# Editing a minibinder against a TraR/DksA family regulator

The target is a TraR/DksA family transcriptional regulator from Pseudomonadota.

Target sequence: MLTNTEIERFGFDLEERLQSVIKAIDAGSEDQQSIALDQSKVGRLSRMDALQQHAMSLGFVETLMREKRRLEAALARMERSDFGICCKCGDYVQRERLEVDPAVPFCGECQHALEEKRQDRR

Starting binder: DDERRLILDELIDRFLLPLRIAAGYVAARARRVLRRGESEESREAIRRILEEGREELEKIVEKYAETYERVFG

Predicted complex (target, then binder):
Amino acid sequence: MLTNTEIERFGFDLEERLQSVIKAIDAGSEDQQSIALDQSKVGRLSRMDALQQHAMSLGFVETLMREKRRLEAALARMERSDFGICCKCGDYVQRERLEVDPAVPFCGECQHALEEKRQDRR
Amino acid sequence: DDERRLILDELIDRFLLPLRIAAGYVAARARRVLRRGESEESREAIRRILEEGREELEKIVEKYAETYERVFG
């Protein structure tokens, strides 16, 4: 069971991580918008380089958006006094898991079970 | 018991994401400066961006080293 001091520490960590992700999303969105605006006036070789960077940026932005949603959900659990409680089984999430990633929604057992149920999508 | 190995694997995976975030942020800022045109001012701005990125990467490494000790030390 986490103390109020520990919950505050995790809350600070979550907010720092969220701000970093938001800054990265904002910076990446400006790049994507600028690349799109320049496409009609860029030479073919420069356009190919810009398209390649754009495709890589889209994958990264998608990763950032998923991370943003995870961090926001964890902060919402904290506001509801549910932080550190497994969203699937209701048991406590292991402290070691929270130290590594305060945004995890499941305990180790439920996370492992969920990963085993995922079929060959990868 | 492989529970500690799973936690270590998670630590390593979570370490890579903030590094990618910091690197992406550096790249996005540098590209924005270069879009304004090549100049002595833009070269100095890029140098500052790179130095700030190096400092941020060092903080990330320190944070994950501290997390490792807290969990496994």
């Amino acid at each position: 069971m986490l103390t109020n001091t520990e919950i505050e520490r995790f809350g600070f960590d979550l907010e720092e991580r969220l701000q970093s992700v938001i800054k990265a999303i904002d910076a990446g969105s400006e790049d994507q918008q600028s690349i799109a605006l320049d496409q009609s006036k860029v030479g073919r070789l420069s356009r190919m380089d810009a398209l390649q960077q754009h495709a890589m940026s889209l994958g990264f932005v998608e990763t950032l958006m998923r991370e943003k949603r995870r961090l926001e959900a964890a902060l919402a659990r904290m506001e509801r006094s549910d932080f550190g409680i497994c969203c699937k089984c209701g048991d406590y999430v292991q402290r070691e898991r929270l130290e590594v990633d305060p945004a995890v929604p499941f305990c180790g057992e439920c996370q492992h079970a969920l990963e085993e149920k995922r079929q060959d999508r990868r | 018991d492989d529970e500690r190995r799973l936690i270590l694997d998670e630590l390593i995976d979570r370490f890579l994401l903030p590094l990618r975030i910091a690197a992406g942020y550096v790249a996005a800022r540098a590209r924005r400066v270069l879009r304004r045109g090549e100049s002595e001012e833009s070269r100095e701005a890029i140098r500052r961006i790179l130095e700030e990125g190096r400092e941020e990467l060092e903080k990330i490494v320190e944070k994950y080293a501290e997390t490792y000790e807290r969990v496994f030390g």

Every structure and outcome here is a computed prediction; nothing was measured in an assay.

## R14K/R20I/R35N

The starting binder is our first reference, the design to beat. Its R14 forms salt bridges with target E67 and D101, R20 rests on target F60, and R35 bonds with target D31 and S34. Is R14K/R20I/R35N predicted to improve on it?

No, it is a step backward. The mutant has no reliable placement on the target. Losing the arginines' reach may matter, but no single edit can be blamed.

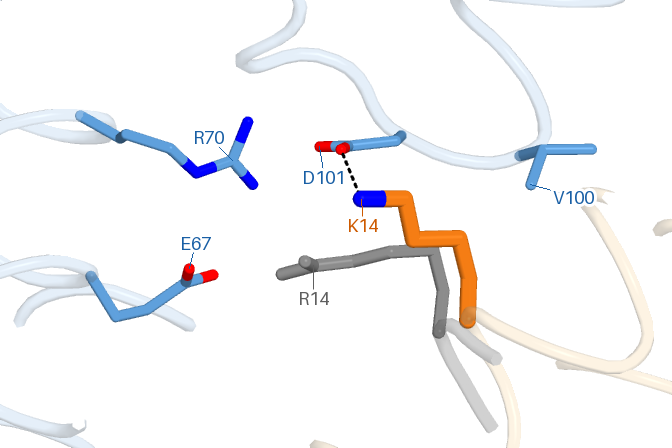
R14K near target E67, R70, V100 and D101, with the old side chain gray, the new one orange and target residues blue. Throughout, dashed lines are the polar contacts of just the one model drawn; the text follows the consensus of the predictions, so the two can differ.

## R32M/R70Q

Binder R32 pairs with target E30, while binder R70 pairs with target E99 near the like-charged target R9. What does R32M/R70Q do to predicted binding?

It impairs it severely, leaving no dependable pose. Neutral side chains cannot form these salt bridges, which may help hold the binder in register.

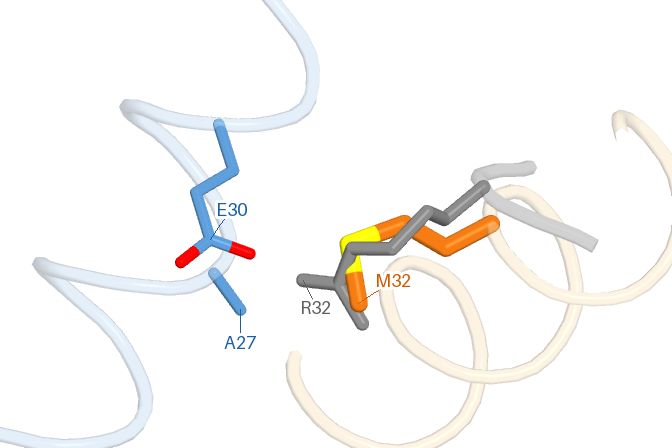
R32M beside target A27 and E30.

## E10P/A27L/R32Y

Binder E10 lies against target V100, binder A27 has no steady partner, and R32 pairs with target E30. How is predicted binding affected by E10P/A27L/R32Y?

Very negatively, and the pose becomes uncertain. Proline could disrupt the first helix, and tyrosine gives up the charge pair.

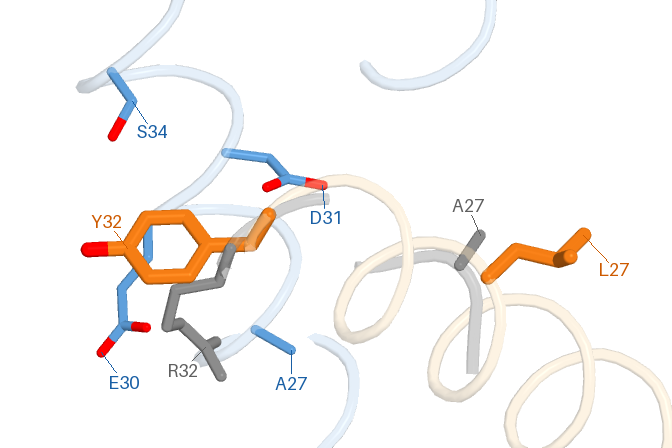
R32Y and A27L, overlaid on the earlier design's pose, near target A27, E30, D31 and S34.

## Y25D/K63F/V71L

Binder Y25 covers target K23 and A27, K63 pairs with target D13, and V71 touches target E96 and E99. Would you expect Y25D/K63F/V71L to beat the reference?

It is predicted to fall behind, with no clear docking position. Giving up both an aromatic surface and a salt bridge is a plausible cause.

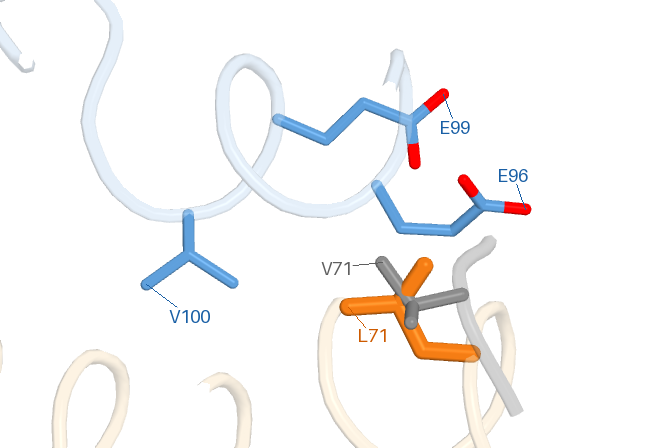
V71L near target E96, E99 and V100.

## E10D/L11I

Binder E10 and L11 both lean on target V100. What does E10D/L11I do to modelled binding?

It weakens it, and no trustworthy pose emerges. Though chemically conservative, shorter aspartate and branched isoleucine may fit less well around V100, and both favor helices less.

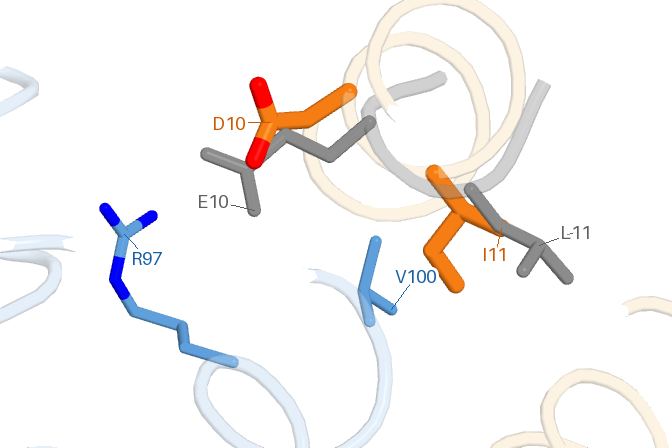
E10D and L11I near target R97 and V100.

## A28L/R70N

Binder A28 sits against target A27, and binder R70 pairs with target E99. How does predicted binding respond to A28L/R70N?

Negatively, with the placement left in doubt. Leucine may crowd a close approach between helices, while asparagine cannot keep the salt bridge.

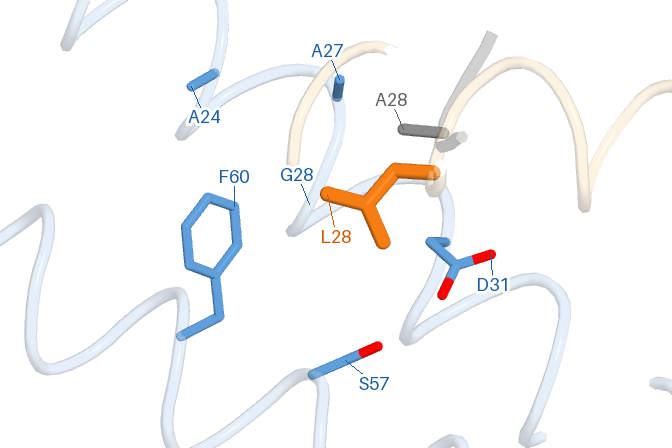
A28L among target A24, A27, G28, D31, S57 and F60.

## L6M/R14Q

Binder L6 has no steady contact. R14 touches target V100 and pairs with E67 and D101, but lies near target R17 and R70. Is L6M/R14Q a predicted improvement?

Yes, and it becomes the reference. M6 reaches target G108, and binder L17 gains contact with target F60. Q14 stays against target V100 and D101 and hydrogen-bonds to target R17. Relief from charge repulsion may outweigh the lost salt bridges, though methionine could share the credit.

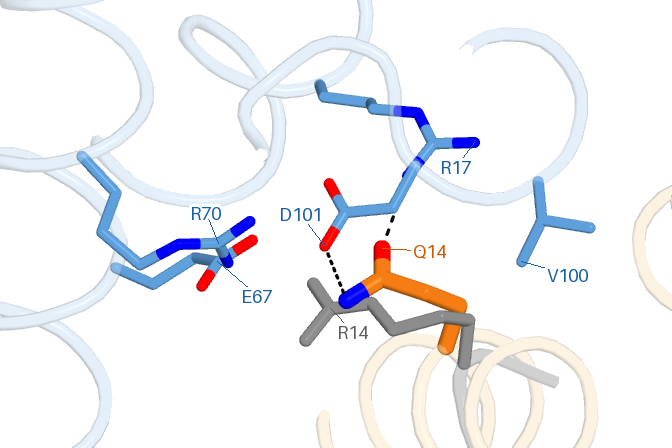
R14Q among target R17, E67, R70, V100 and D101.

## M6R/L57F

Binder M6 touches target G108, and L57 makes no lasting target contact. What does M6R/L57F do to predicted binding?

It leaves it about unchanged, so the reference stays. R6 hydrogen-bonds to target H112 and pairs with E115, while F57 finds no partner. Binder Y25 loses target K23, so gains and losses may cancel.

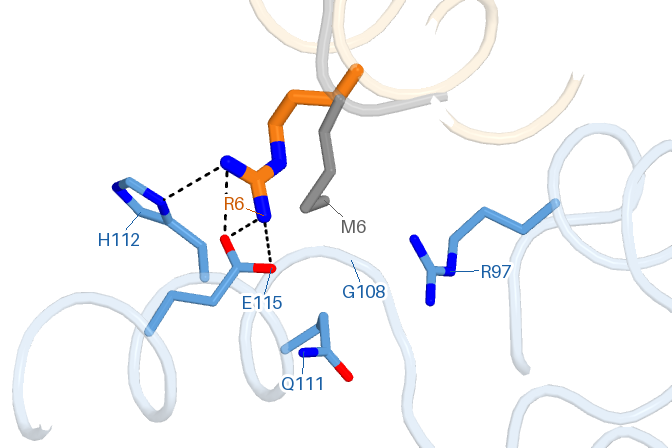
M6R near target R97, G108, Q111, H112 and E115.

## L17S/R20Q/R70Y

Binder L17 lies against target F60 and E67, R20 against target F60, and binder R70 pairs with target E99. How is predicted binding affected by L17S/R20Q/R70Y?

It suffers badly, and no convincing pose remains. Smaller polar residues probably cover F60 poorly, and the E99 bridge is again forfeited.

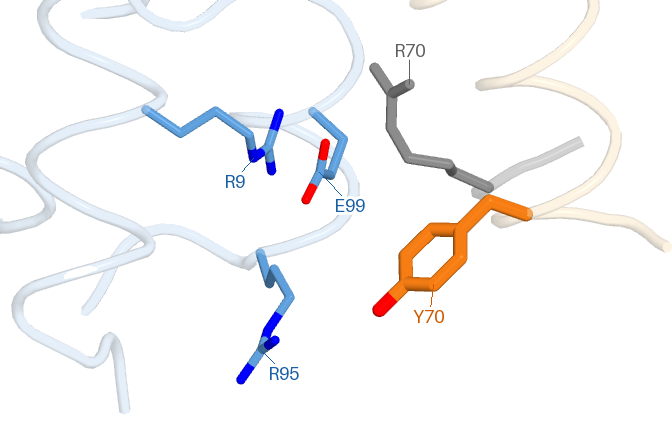
R70Y near target R9, R95 and E99.

## L11Y/L17A

These binder leucines meet target V100 (L11) and target F60 and E67 (L17). Is L11Y/L17A predicted to outdo the reference?

No, it is a long step backward, without a reliable pose. Tyrosine may be too bulky beside V100, and alanine too small to reach F60.

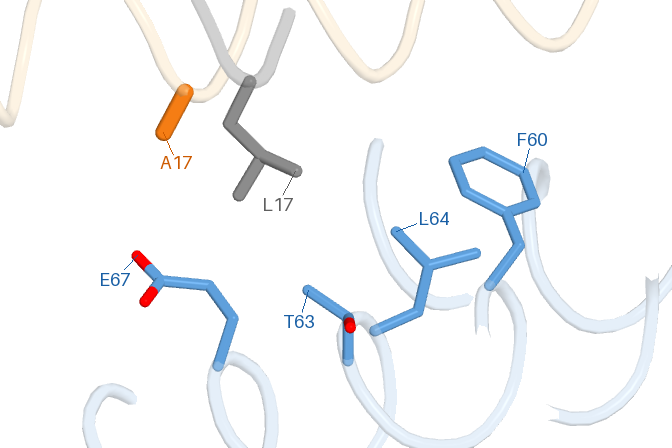
L17A near target F60, T63, L64 and E67.

## Q14M/R31K/R35S

In the reference, Q14 hydrogen-bonds to target R17, R31 grazes target D31, and R35 pairs with target D38. What does Q14M/R31K/R35S do to computed binding?

It impairs it. M14 still touches target V100 and D101 but lacks the hydrogen bond, K31 only brushes target D31, and S35 has no steady partner. Binder L17 also loses target F60. New contacts from binder T67 and R70 to target E99 apparently cannot compensate.

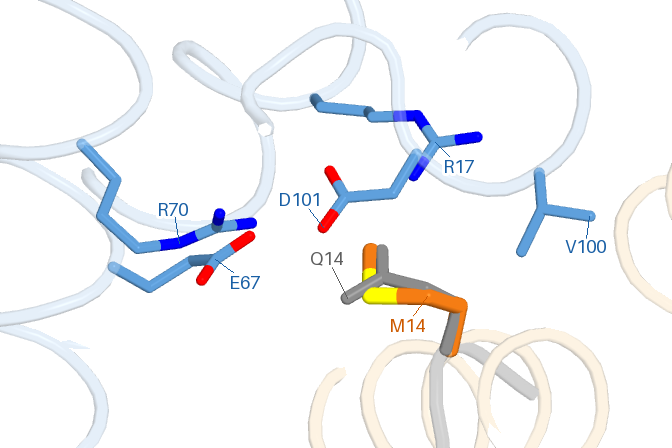
Q14M among target R17, E67, R70, V100 and D101.

## Q14E/L17Y

Binder Q14 sits against target V100 and D101 while bonding to target R17, and L17 touches target F60 and E67. How does predicted binding fare with Q14E/L17Y?

Far worse, with no settled placement. Glutamate may be repelled by target D101 and E67, and tyrosine may not fit leucine's space.

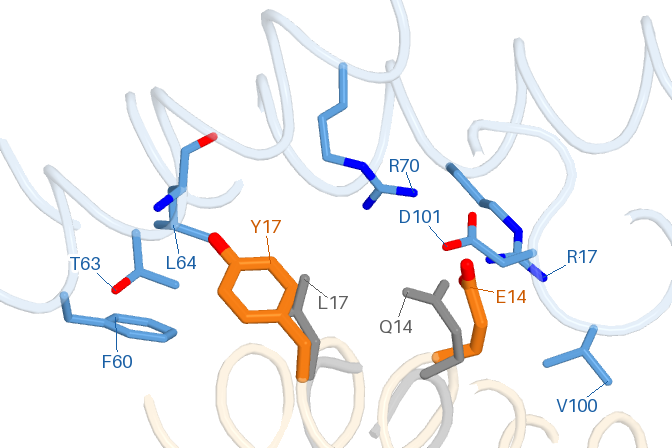
Q14E and L17Y, overlaid on the earlier design's pose, near target R17, F60, T63, L64, R70, V100 and D101.

## E10F/R32Q

Binder E10 now pairs with target R97, and R32 with target E30. Is E10F/R32Q a predicted gain?

No, it is a setback, and the pose is unclear. Both edits remove a charge from a salt bridge, which likely explains the decline.

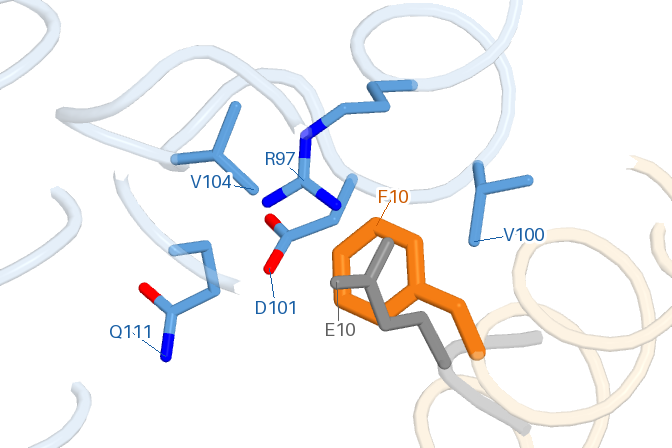
E10F near target R97, V100, D101, V104 and Q111.

## I7V/T67I

Binder I7 rests on target E96 and R97, and T67 on target V100. What does I7V/T67I do to predicted binding?

Very little, and neither edit is kept. V7 retains only target E96, and I67 still meets V100. Binder M6 gains target R97 and H112, and K63 pairs with target E16, perhaps offsetting valine's shorter reach.

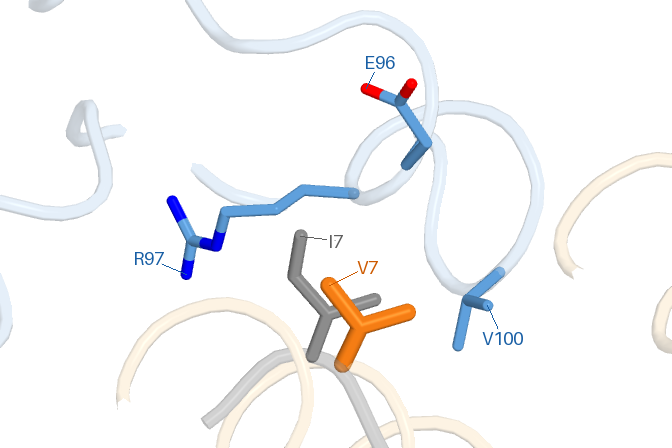
I7V near target E96, R97 and V100.

## D2Y/I7E/R35A

Binder D2 has no steady partner, I7 touches target E96 and R97, and R35 pairs with target D38. How is modelled binding affected by D2Y/I7E/R35A?

It drops sharply, and the placement is uncertain. Glutamate would put negative charge beside target E96, while alanine abandons a salt bridge.

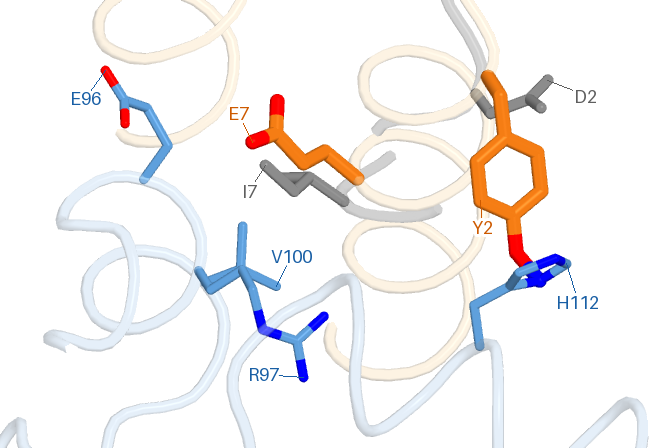
I7E and D2Y near target E96, R97, V100 and H112.

## D9R/L57V

Neither D9 nor L57 of the binder holds a steady target contact. Is D9R/L57V predicted to improve on the reference?

Yes, and it becomes the new reference. Binder R9 forms a salt bridge with target E115, and binder E3 settles against target Q94. V57 has no steady partner, so the charge reversal is the likelier cause, although it is not tested alone.

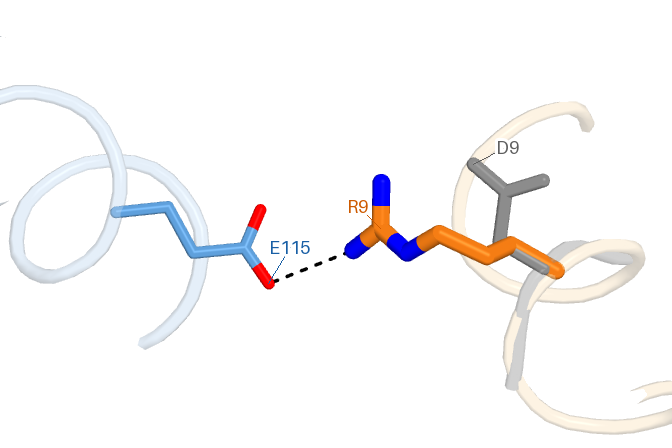
D9R beside target E115.

## E3L/P18S/E55K

Binder E3 touches and hydrogen-bonds to target Q94, while P18 and E55 have no steady partners. What does E3L/P18S/E55K do to predicted binding?

It enhances it greatly, and these edits are kept. L3 lies against target Q94 and R97, and Q14 gains a hydrogen bond to target D101. Binder I7 picks up target E96, and I21 trades target A24 for S20. S18 and K55 form no steady contacts. Removing proline may steady the first helix, but the contacts cannot apportion the gain.

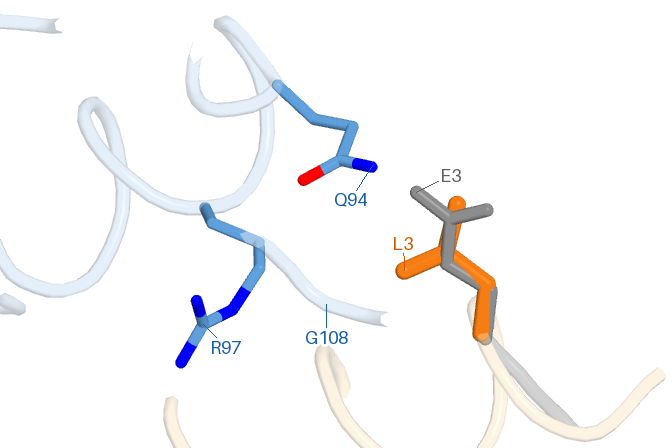
E3L near target Q94, R97 and G108.

## What the target wants

The best design carries E3L/L6M/D9R/R14Q/P18S/E55K/L57V and is predicted to bind far better than the start, with a confidently modelled interface.

Final binder: DDLRRMILRELIDQFLLSLRIAAGYVAARARRVLRRGESEESREAIRRILEEGRKEVEKIVEKYAETYERVFG

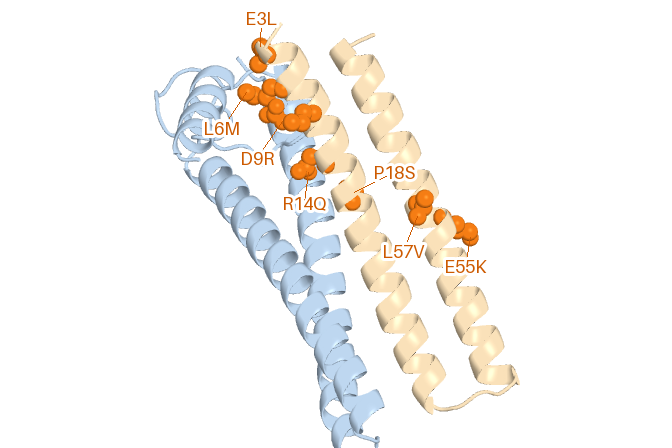
The final complex, with the target pale blue, the binder pale orange and side chains changed from the start as orange spheres.

Because edits always come in groups, advice on single positions is inference. The predictions favor nonpolar side chains along the binder's first helix: L3, M6 and I7 around target R97, L11 on target V100, and L17 and I21 near target E67 and L64. Binder R20 and Y25 add packing against target F60 and K23 respectively. At binder position 14, between opposing target charges, they favor neutral glutamine, which can hydrogen-bond to both target R17 and D101.

They also favor complementary charges. Binder R9 meets target E115, R31 and R35 meet target D31, R32 meets target E30, and E10 meets target R97. On the second helix, K59, K63 and R70 pair with target E16, D13 and E99.

Mutants fare worse in the predictions when they replace binder L11 or L17, neutralize R32, R35 or R70, enlarge A28, put glutamate at 7 or 14, or introduce proline into the first helix. An extra contact alone does not guarantee a predicted gain.